The target was the gliding motility lipoprotein GldH from Rikenellaceae.

Target sequence: MALCCMLLSAGCSGRPESRAVAVNPCGWKSVEEREVSFVNSDTVSLRELSVFAVTGGRCSAGCDSLPLEITVHTPDSLLFIERVVLPFGTDAAEGTVRQRTFRSHGVLRREGTYRFAVSHTSGTPVRGLRAVGIEITETEHGKR

Starting minibinder: QSYSPEEVRKILSADDDDDELLKGKSFNAMYVGLGSDTRTQIFTDEDGNKYVFDAKKGASPKEIRRKLIAAIRKQQ

Modelled complex:
Amino acid sequence: MALCCMLLSAGCSGRPESRAVAVNPCGWKSVEEREVSFVNSDTVSLRELSVFAVTGGRCSAGCDSLPLEITVHTPDSLLFIERVVLPFGTDAAEGTVRQRTFRSHGVLRREGTYRFAVSHTSGTPVRGLRAVGIEITETEHGKR
Amino acid sequence: QSYSPEEVRKILSADDDDDELLKGKSFNAMYVGLGSDTRTQIFTDEDGNKYVFDAKKGASPKEIRRKLIAAIRKQQ
């Protein structure tokens, strides 16, 4: 009994867990949601949720910022929409990661699969990105 | 798609070169590809730093390690 319970949780409290999906670097359309999912088994720790994008090639000329919409589907069928803007530099090297936290000090209160659907609201296809993803980490408690 | 913790350990221990850059480090690691032979690798350390590089499908742990070290050096 004890052995069954301990052990494949090598996914570890305190470590970032990130999942990403590819997008078309020559035109990620606003209607093209990209989804990643996480299986949650820790319903008590404070978590930080971030979105990130990976640059790819020269297609992304001139974009100053990327407005994103993240739709979160919980294991108990609740739906939350988060909006966040990723800052982009005009000269980002290929493979640069841009990342921003959209929820801090949140608790994932249910066990099960959380699905994160990511889309952009730029109004035109986004070029120069090859992946978007979500990162979940434990928030360390700071006294501030 | 994610690497398991055992796969990450195999990658980090695939060679002795530049062990100081990898010493004491652990990574959450994944890869993505859009219908190609090449997969973008994304390794995240415990501080949240992300290291991005490409590797072909079927690249050996030694090849992935070499590219990871190169990516870490670029960011230093």
């Amino acid at each position: 009994m004890a052995l069954c319970c301990m052990l494949l949780s090598a996914g570890c409290s305190g470590r970032p867990e990130s999942r990403a999906v590819a997008v078309n670097p020559c035109g990620w359309k606003s209607v093209e949601e990209r989804e990643v999912s996480f299986v949650n088994s820790d319903t008590v720790s404070l978590r930080e949720l971030s979105v990130f994008a990976v640059t790819g090639g020269r297609c992304s000329a001139g974009c100053d910022s990327l407005p994103l919409e993240i739709t979160v589907h919980t294991p108990d069928s609740l739906l939350f929409i988060e909006r966040v803007v990723l800052p982009f530099g005009t000269d980002a090297a290929e493979g640069t990661v841009r990342q921003r936290t959209f929820r801090s000090h949140g608790v994932l209160r249910r066990e099960g699969t959380y699905r994160f659907a990511v889309s952009h609201t730029s109004g035109t296809p986004v070029r120069g990105l090859r992946a978007v993803g979500i990162e979940i980490t434990e928030t360390e408690h700071g006294k501030r | 798609q994610s690497y398991s913790p055992e796969e990450v350990r195999k990658i980090l221990s695939a060679d002795d070169d530049d062990d100081e850059l990898l010493k004491g480090k652990s990574f959450n690691a994944m890869y993505v590809g859009l219908g190609s032979d090449t997969r973008t690798q994304i390794f995240t350390d415990e501080d949240g730093n992300k290291y991005v590089f490409d590797a072909k499908k079927g690249a050996s742990p030694k090849e992935i390690r070499r590219k990871l070290i190169a990516a870490i050096r670029k960011q230093q």

The structures and binding effects that follow came from prediction rather than measurement, so they are at best reasonable guesses.

## Positions 26, 28 and 42

The first mutant changed the binder's Ser26 to Thr, Asn28 to Ala and Ile42 to Leu, and it was computed to be unfavorable. The comparison was with the template, meaning the best design so far, here the starting one.

In the binder's first strand, Asn28 had rested against the target's Glu17 and hydrogen-bonded to the backbone of Ser18. Alanine has no amide for that bond and kept no steady contact. Leu42 settled against the target's Phe52, but the binder's Thr44 and Glu46 lost hold of Pro16 and Arg15. Loosening this end of the interface probably outweighed the new packing.

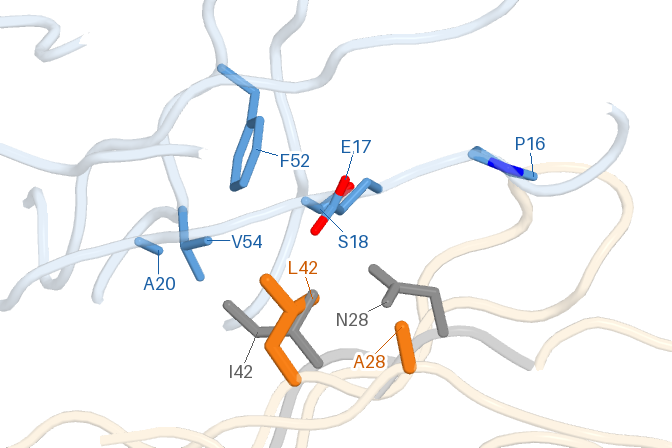
Asn28 to Ala and Ile42 to Leu near the target's Glu17, Ser18 and Phe52, with old side chains gray, new ones orange and target residues blue. Dashes in these pictures mark polar contacts in a single prediction; a bond that most other predictions lack is treated as absent in the text.

## Positions 30, 33, 40 and 42

Met30 to Thr, Gly33 to Phe, Thr40 to Glu and Ile42 to Tyr were together computed to be strongly unfavorable. No reliable pose emerged. In the template, Met30 lay along the target strand at Ser18, Arg19 and Ala20, and Thr40 hydrogen-bonded to the target's Arg130. A short threonine may have covered that strand poorly, or the new rings may have crowded the interface.

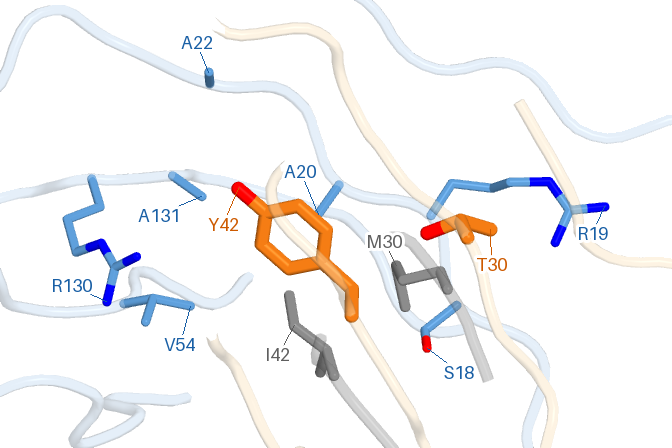
Met30 to Thr and Ile42 to Tyr, with the target's Ser18, Arg19, Ala20 and Val54.

## Positions 50, 52 and 54

In the binder's third strand, Lys50 to Arg, Val52 to Ile and Asp54 to Phe gave a mutant computed to be highly unfavorable. It could not be placed with confidence. The template's Lys50 and Asp54 formed salt bridges with the target's Glu135 and Arg130, while Val52 lay against the target's Val54. Phenylalanine removed one charge pair, and every replacement added bulk, either of which could have mattered.

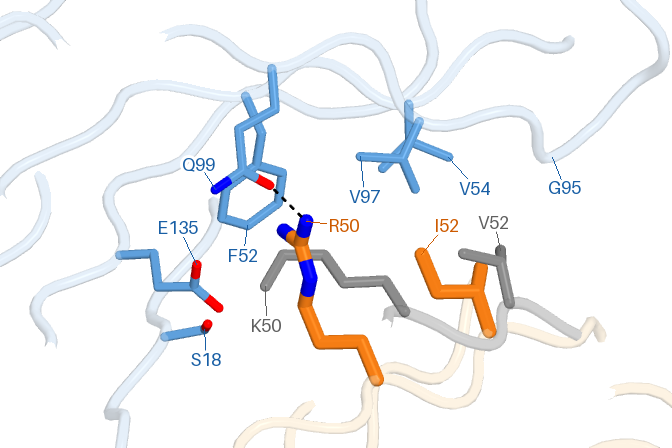
Lys50 to Arg and Val52 to Ile, with the target's Phe52, Val54, Val97 and Glu135.

## Positions 26 and 30

Ser26 to Asp with Met30 to Lys was computed to be very unfavorable, and the binder's placement was uncertain. Ser26 had only grazed the target's Arg15, so Met30 was the likelier source of trouble. Lysine has a similar reach but would bring a positive charge to a packed site beside the target's Arg19.

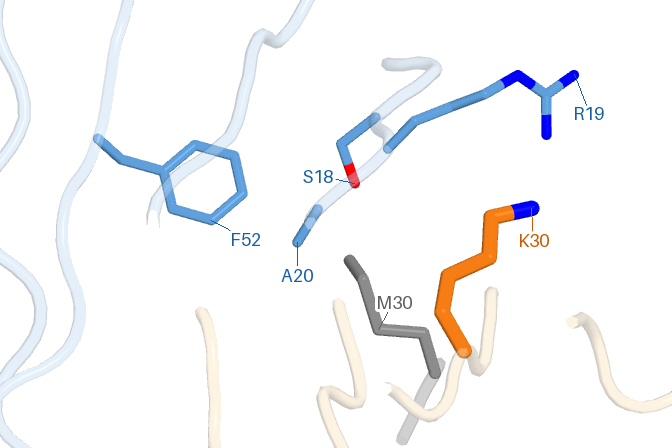
Met30 to Lys beside the target's Ser18, Arg19 and Ala20.

## Positions 2, 26, 28 and 44

This mutant combined Ser2 to Asp, Ser26 to Gln, Asn28 to Thr and Thr44 to Lys. Its effect was computed to be unfavorable.

Asp2 gained a salt bridge with the target's Arg19. Lys44 stayed against Pro16 and reached both Ser18 and Glu135 on the target. However, Thr28 gave up the hydrogen bond to the Ser18 backbone, and the binder's Glu46 again lost Arg15. Exposed salt bridges compete with water and may have been poor compensation.

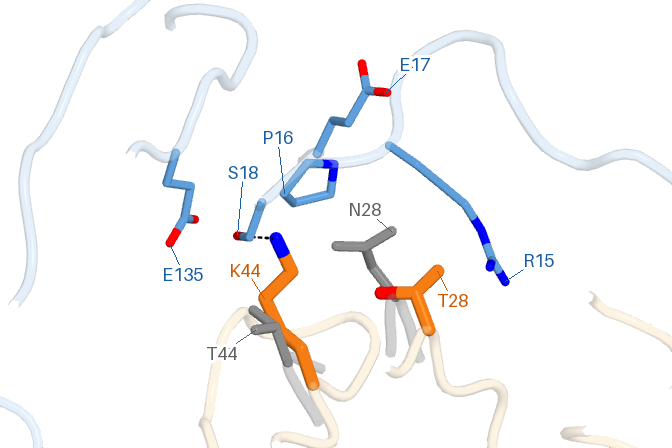
Thr44 to Lys and Asn28 to Thr, with the target's Arg15, Pro16, Ser18 and Glu135.

## Positions 2, 30, 46 and 50

Ser2 to Asp, Met30 to Phe, Glu46 to Asp and Lys50 to Leu were computed to be unfavorable by a wide margin. Phe30 covered the same target residues as methionine, and Asp2 and Asp46 paired with the target's Arg19 and Arg15. The clearest loss was at position 50. Lysine had laid its hydrocarbon stem on the target's Phe52 and Val97 and offered its charge to Glu135. Leucine kept only Phe52, which suggested that hydrophobicity alone was insufficient there.

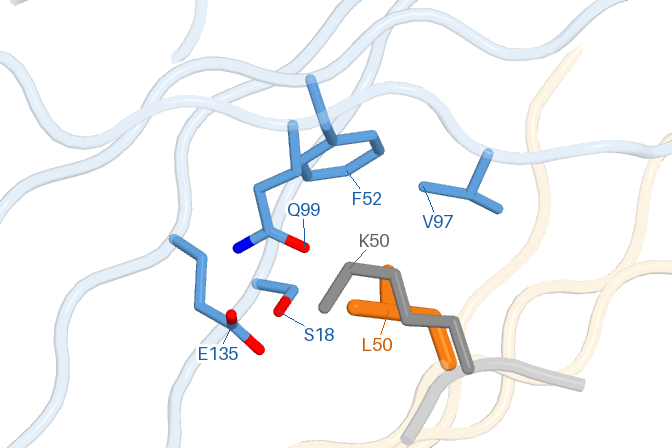
Lys50 to Leu, with the target's Phe52, Val97 and Glu135.

## Positions 30 and 40

Met30 to Gln and Thr40 to Gln were computed to be strongly unfavorable as a pair. Gln30 hydrogen-bonded to the target backbone at Arg19 and Ala20 but stopped packing against Ser18. Gln40 traded threonine's hydrogen bond with the target's Arg130 for one with the Thr55 backbone. The contacts did not readily explain so large a drop, although burying amides carries a cost in lost hydration.

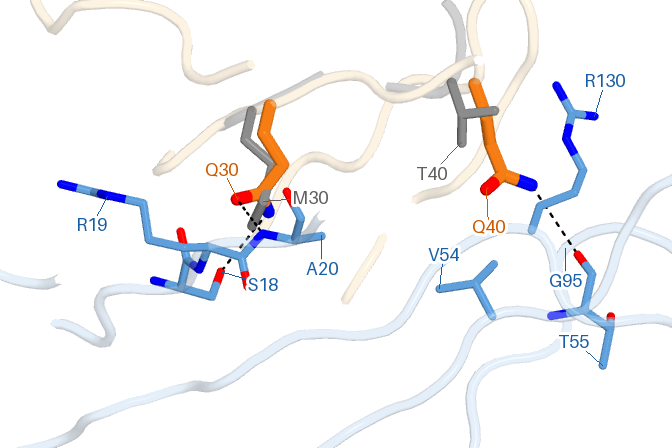
Met30 to Gln and Thr40 to Gln, with the target's Arg19, Ala20, Thr55 and Arg130.

## Positions 46 and 48

With Glu46 to Trp and Gly48 to Leu, the mutant was computed to be very unfavorable. It had no trustworthy pose. Tryptophan could not reproduce the salt bridge from the binder's loop to the target's Arg15. Gly48 had only brushed the target's Pro16, but glycine allows backbone angles that leucine resists, so the binder's own shape may have suffered.

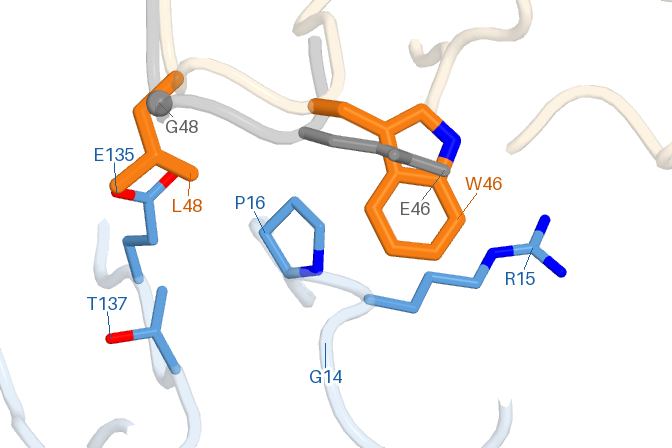
Glu46 to Trp and Gly48 to Leu near the target's Arg15 and Pro16.

## Positions 28, 33, 40 and 44

Asn28 to Glu, Gly33 to Trp, Thr40 to Trp and Thr44 to Tyr were computed to be highly unfavorable. The complex was too uncertain to read contacts from. Large rings replaced small residues near the target's Ala22, Arg130 and Pro16, and glutamate would have put a negative charge beside the target's Glu17. Both crowding and repulsion were plausible.

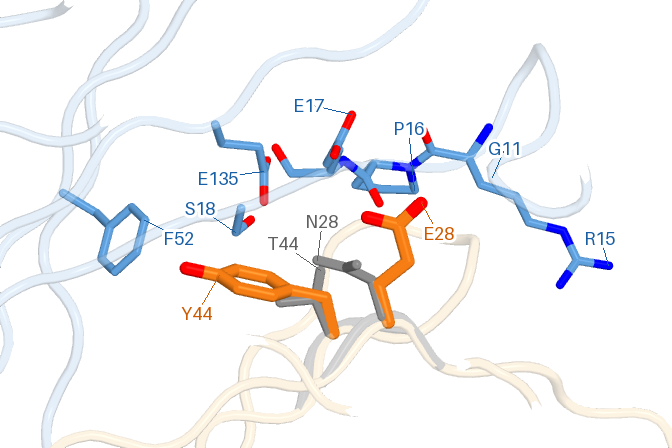
Thr44 to Tyr and Asn28 to Glu, overlaid on the template's pose near the target's Pro16, Glu17 and Ser18.

## Positions 5 and 34

Pro5 to Ala with Leu34 to Val was computed to be essentially neutral, and the template was kept. Position 5, in a helix, had no steady target contact either way. Leu34 had rested on the target's Ala22 and Asn24, whereas the shorter valine only skimmed Ala22, Val23 and Arg130. That loop packing apparently contributed little.

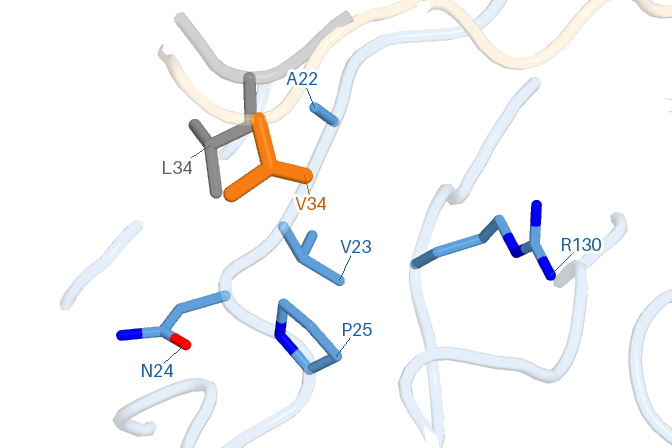
Leu34 to Val, with the target's Ala22, Val23, Asn24 and Arg130.

## Positions 2, 5, 42 and 46

The combination of Ser2 to Tyr, Pro5 to Gln, Ile42 to Val and Glu46 to Leu was computed to be unfavorable. Tyr2 gained packing against the target's Arg19, but Val42 lost isoleucine's light contacts, and the binder's Leu34 slipped off Asn24. Leu46 still leaned on the target's Arg15 but could not pair with its charge, a possible reason for the decline.

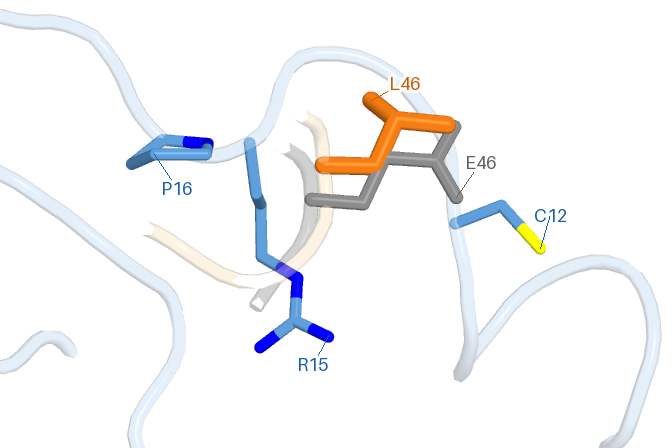
Glu46 to Leu beside the target's Arg15 and Pro16.

## Positions 2 and 34

Ser2 to Asn and Leu34 to Pro were computed to be favorable, and this mutant became the template. Serine had hardly reached the target's Arg19, whereas the amide of Asn2 hydrogen-bonded to the backbone of Ser18. Pro34 made no steady target contact, again suggesting that leucine's packing was dispensable. The gain could have come from the new bond, from proline stiffening the loop, or from both.

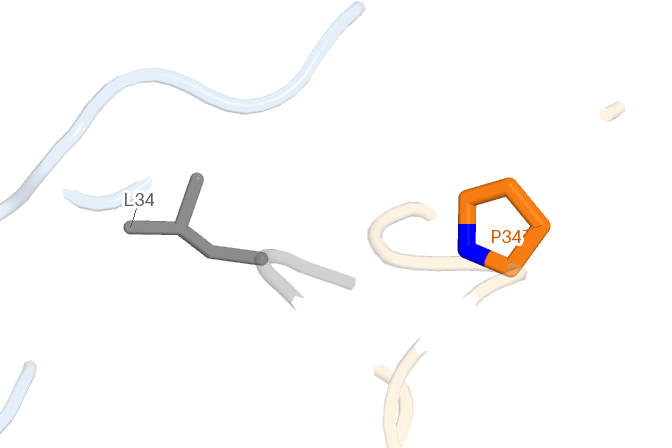
Leu34 to Pro in superimposed binders, with no target residue near enough to draw.

## Positions 42, 48 and 50

On the new template, Ile42 to Val, Gly48 to Val and Lys50 to Arg were computed to be strongly unfavorable. No dependable pose was found. Lys50 had contacted the target's Phe52 and Val97, hydrogen-bonded to Gln99 and paired with Glu135. Arginine kept the charge, but its broad tip may have fitted poorly. Losing the flexible Gly48 was equally suspect, since both positions had featured in earlier large drops.

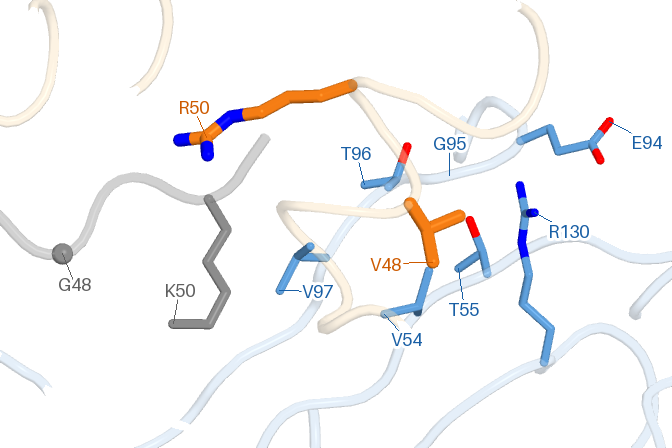
Lys50 to Arg and Gly48 to Val, overlaid on the template's pose, with the target's Val54, Gly95 and Val97.

## Positions 2, 30, 32 and 54

Asn2 to Tyr, Met30 to Tyr, Val32 to Leu and Asp54 to Tyr made a mutant computed to be very unfavorable. Tyr2 and Tyr30 both hydrogen-bonded to the target's Ser18, while Leu32 lost valine's contact with Ala131. Tyr54 avoided aspartate's repulsion with the target's Glu94 and hydrogen-bonded to both Glu94 and Arg130, but it sacrificed the Arg130 salt bridge. That loss may have mattered, though the contacts did not account for the size of the effect.

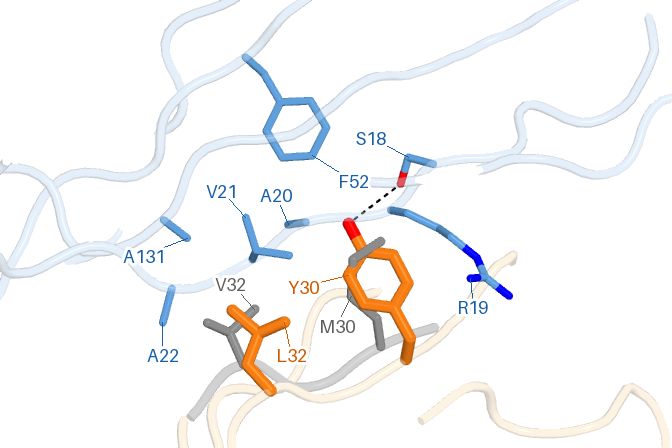
Met30 to Tyr and Val32 to Leu, with the target's Ser18 through Ala22 and Ala131.

## Positions 19, 31, 33 and 44

Asp19 to Pro, Tyr31 to Phe, Gly33 to Glu and Thr44 to Gln were computed to be favorable, and all were carried into the next template.

The binder shifted on the target. Tyr31 had made no steady contact, but Phe31 nestled among the target's Ala20, Val21, Ala22, Val54, Ala131 and Arg130. Without a hydroxyl to satisfy, the ring presumably suited this largely nonpolar patch. The binder's Asn28 left Glu17 and the Ser18 backbone for hydrogen bonds with the Ser18 side chain and Glu135, and Ala29 took over packing on Ser18 from Met30. Glu33 and Gln44 touched the target only lightly, and Pro19 had no steady contact. Phe31 was the likeliest contributor, but it was not tested alone.

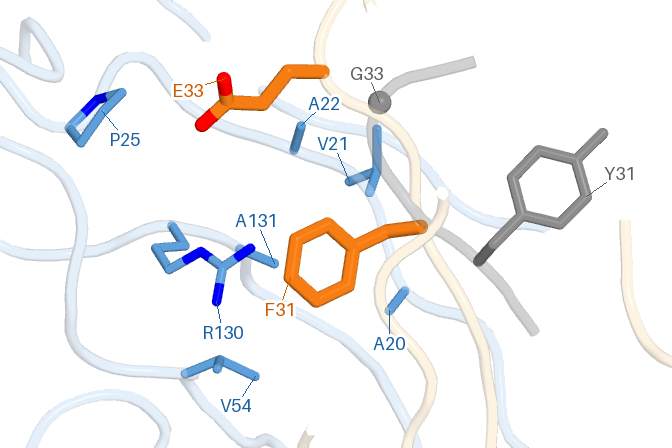
Tyr31 to Phe and Gly33 to Glu, with the target's Ala20, Val21, Ala22, Val54, Arg130 and Ala131.

## Positions 15, 25 and 56

Next came Asp15 to Gly, Lys25 to Val and Lys56 to Pro, a set computed to be favorable and adopted as the template. None of these positions held a steady target contact before or after, so their contacts offered no explanation. They may have acted through the binder's own conformation. In the resulting model, its Glu33 formed a salt bridge with the target's Arg130.

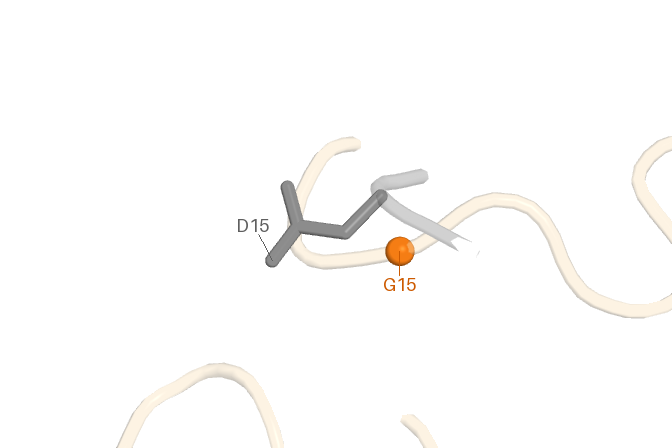
Asp15 to Gly, with no target residue close enough to be shown.

## Positions 2, 33 and 44

Asn2 to Met, Glu33 to Arg and Gln44 to Phe were computed to be highly unfavorable. The binder lacked a convincing pose. Methionine removed the amide at the position that had bonded to the target's Ser18 backbone, and phenylalanine added bulk near Pro16. Arg33 reversed the charge facing the target's Arg130, probably turning attraction into repulsion.

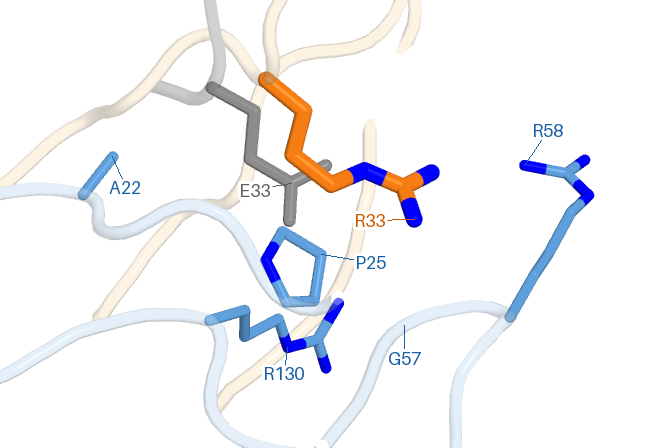
Glu33 to Arg, with the target's Ala22, Arg58 and Arg130.

## Positions 29, 31 and 33

Ala29 to Met, Phe31 to Tyr and Glu33 to Ile were computed to be strongly unfavorable. The placement was again unreliable. Ala29 had sat against the target's Ser18 and Arg19, perhaps leaving little room for methionine. Tyrosine would have brought a hydroxyl to the nonpolar patch, and isoleucine could not pair with Arg130. The result fitted a preference for Phe31 without proving it.

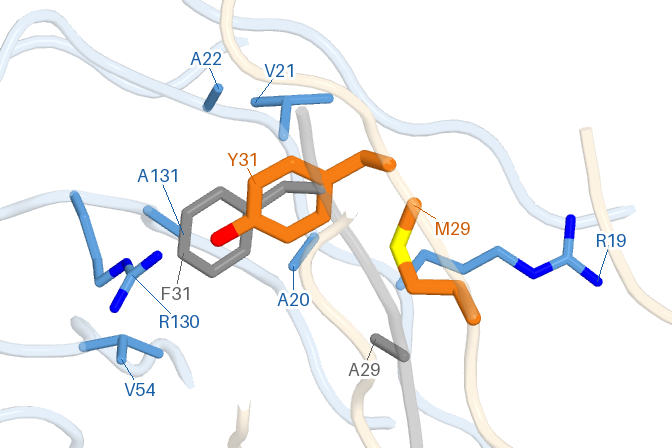
Phe31 to Tyr and Ala29 to Met, with the target's Arg19 through Ala22, Val54 and Ala131.

## The design and its interface

The best design overall was the template completed by the replacements at positions 15, 25 and 56. It was computed to be far more favorable than the start, with a confidently predicted interface.

Final sequence: QNYSPEEVRKILSAGDDDPELLKGVSFNAMFVEPGSDTRTQIFQDEDGNKYVFDAPKGASPKEIRRKLIAAIRKQQ

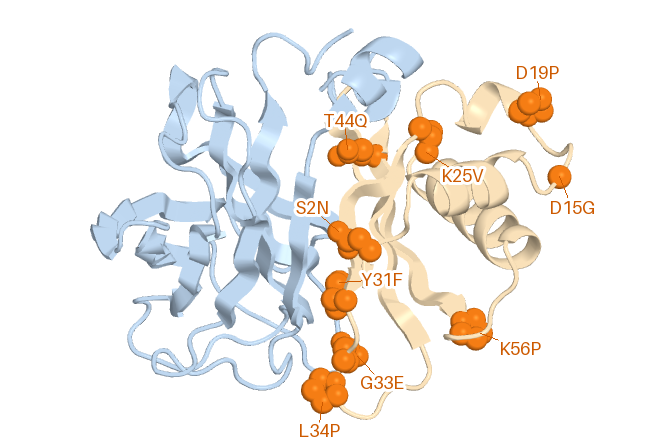
The whole final complex, with the target pale blue, the binder pale orange and side chains that differ from the start as orange spheres.

The predictions favored a binder with phenylalanine at position 31, filling the target's patch around Ala20 to Ala22, Val54 and Ala131. Beside it they favored a small Ala29 against Ser18 and Arg19, and asparagines at positions 2 and 28 to hydrogen-bond with Ser18, the latter also reaching Glu135. The target's Arg130 was met by the binder's acidic Glu33 and Asp54 and the hydroxyl of Thr40. The binder's Lys50 supplied a stem for the target's Val97 and a charge for Glu135, while its compact Val52 rested on Gly95.

The predictions generally disfavored losing those charge pairs, replacing Asn28 or Gly48, and putting large rings in place of small interface residues. Every mutant that replaced Met30 also fared poorly, though all were built before the pose shifted. Because replacements always came in groups, these preferences were inferences, and added contacts alone were no guarantee of better predicted binding.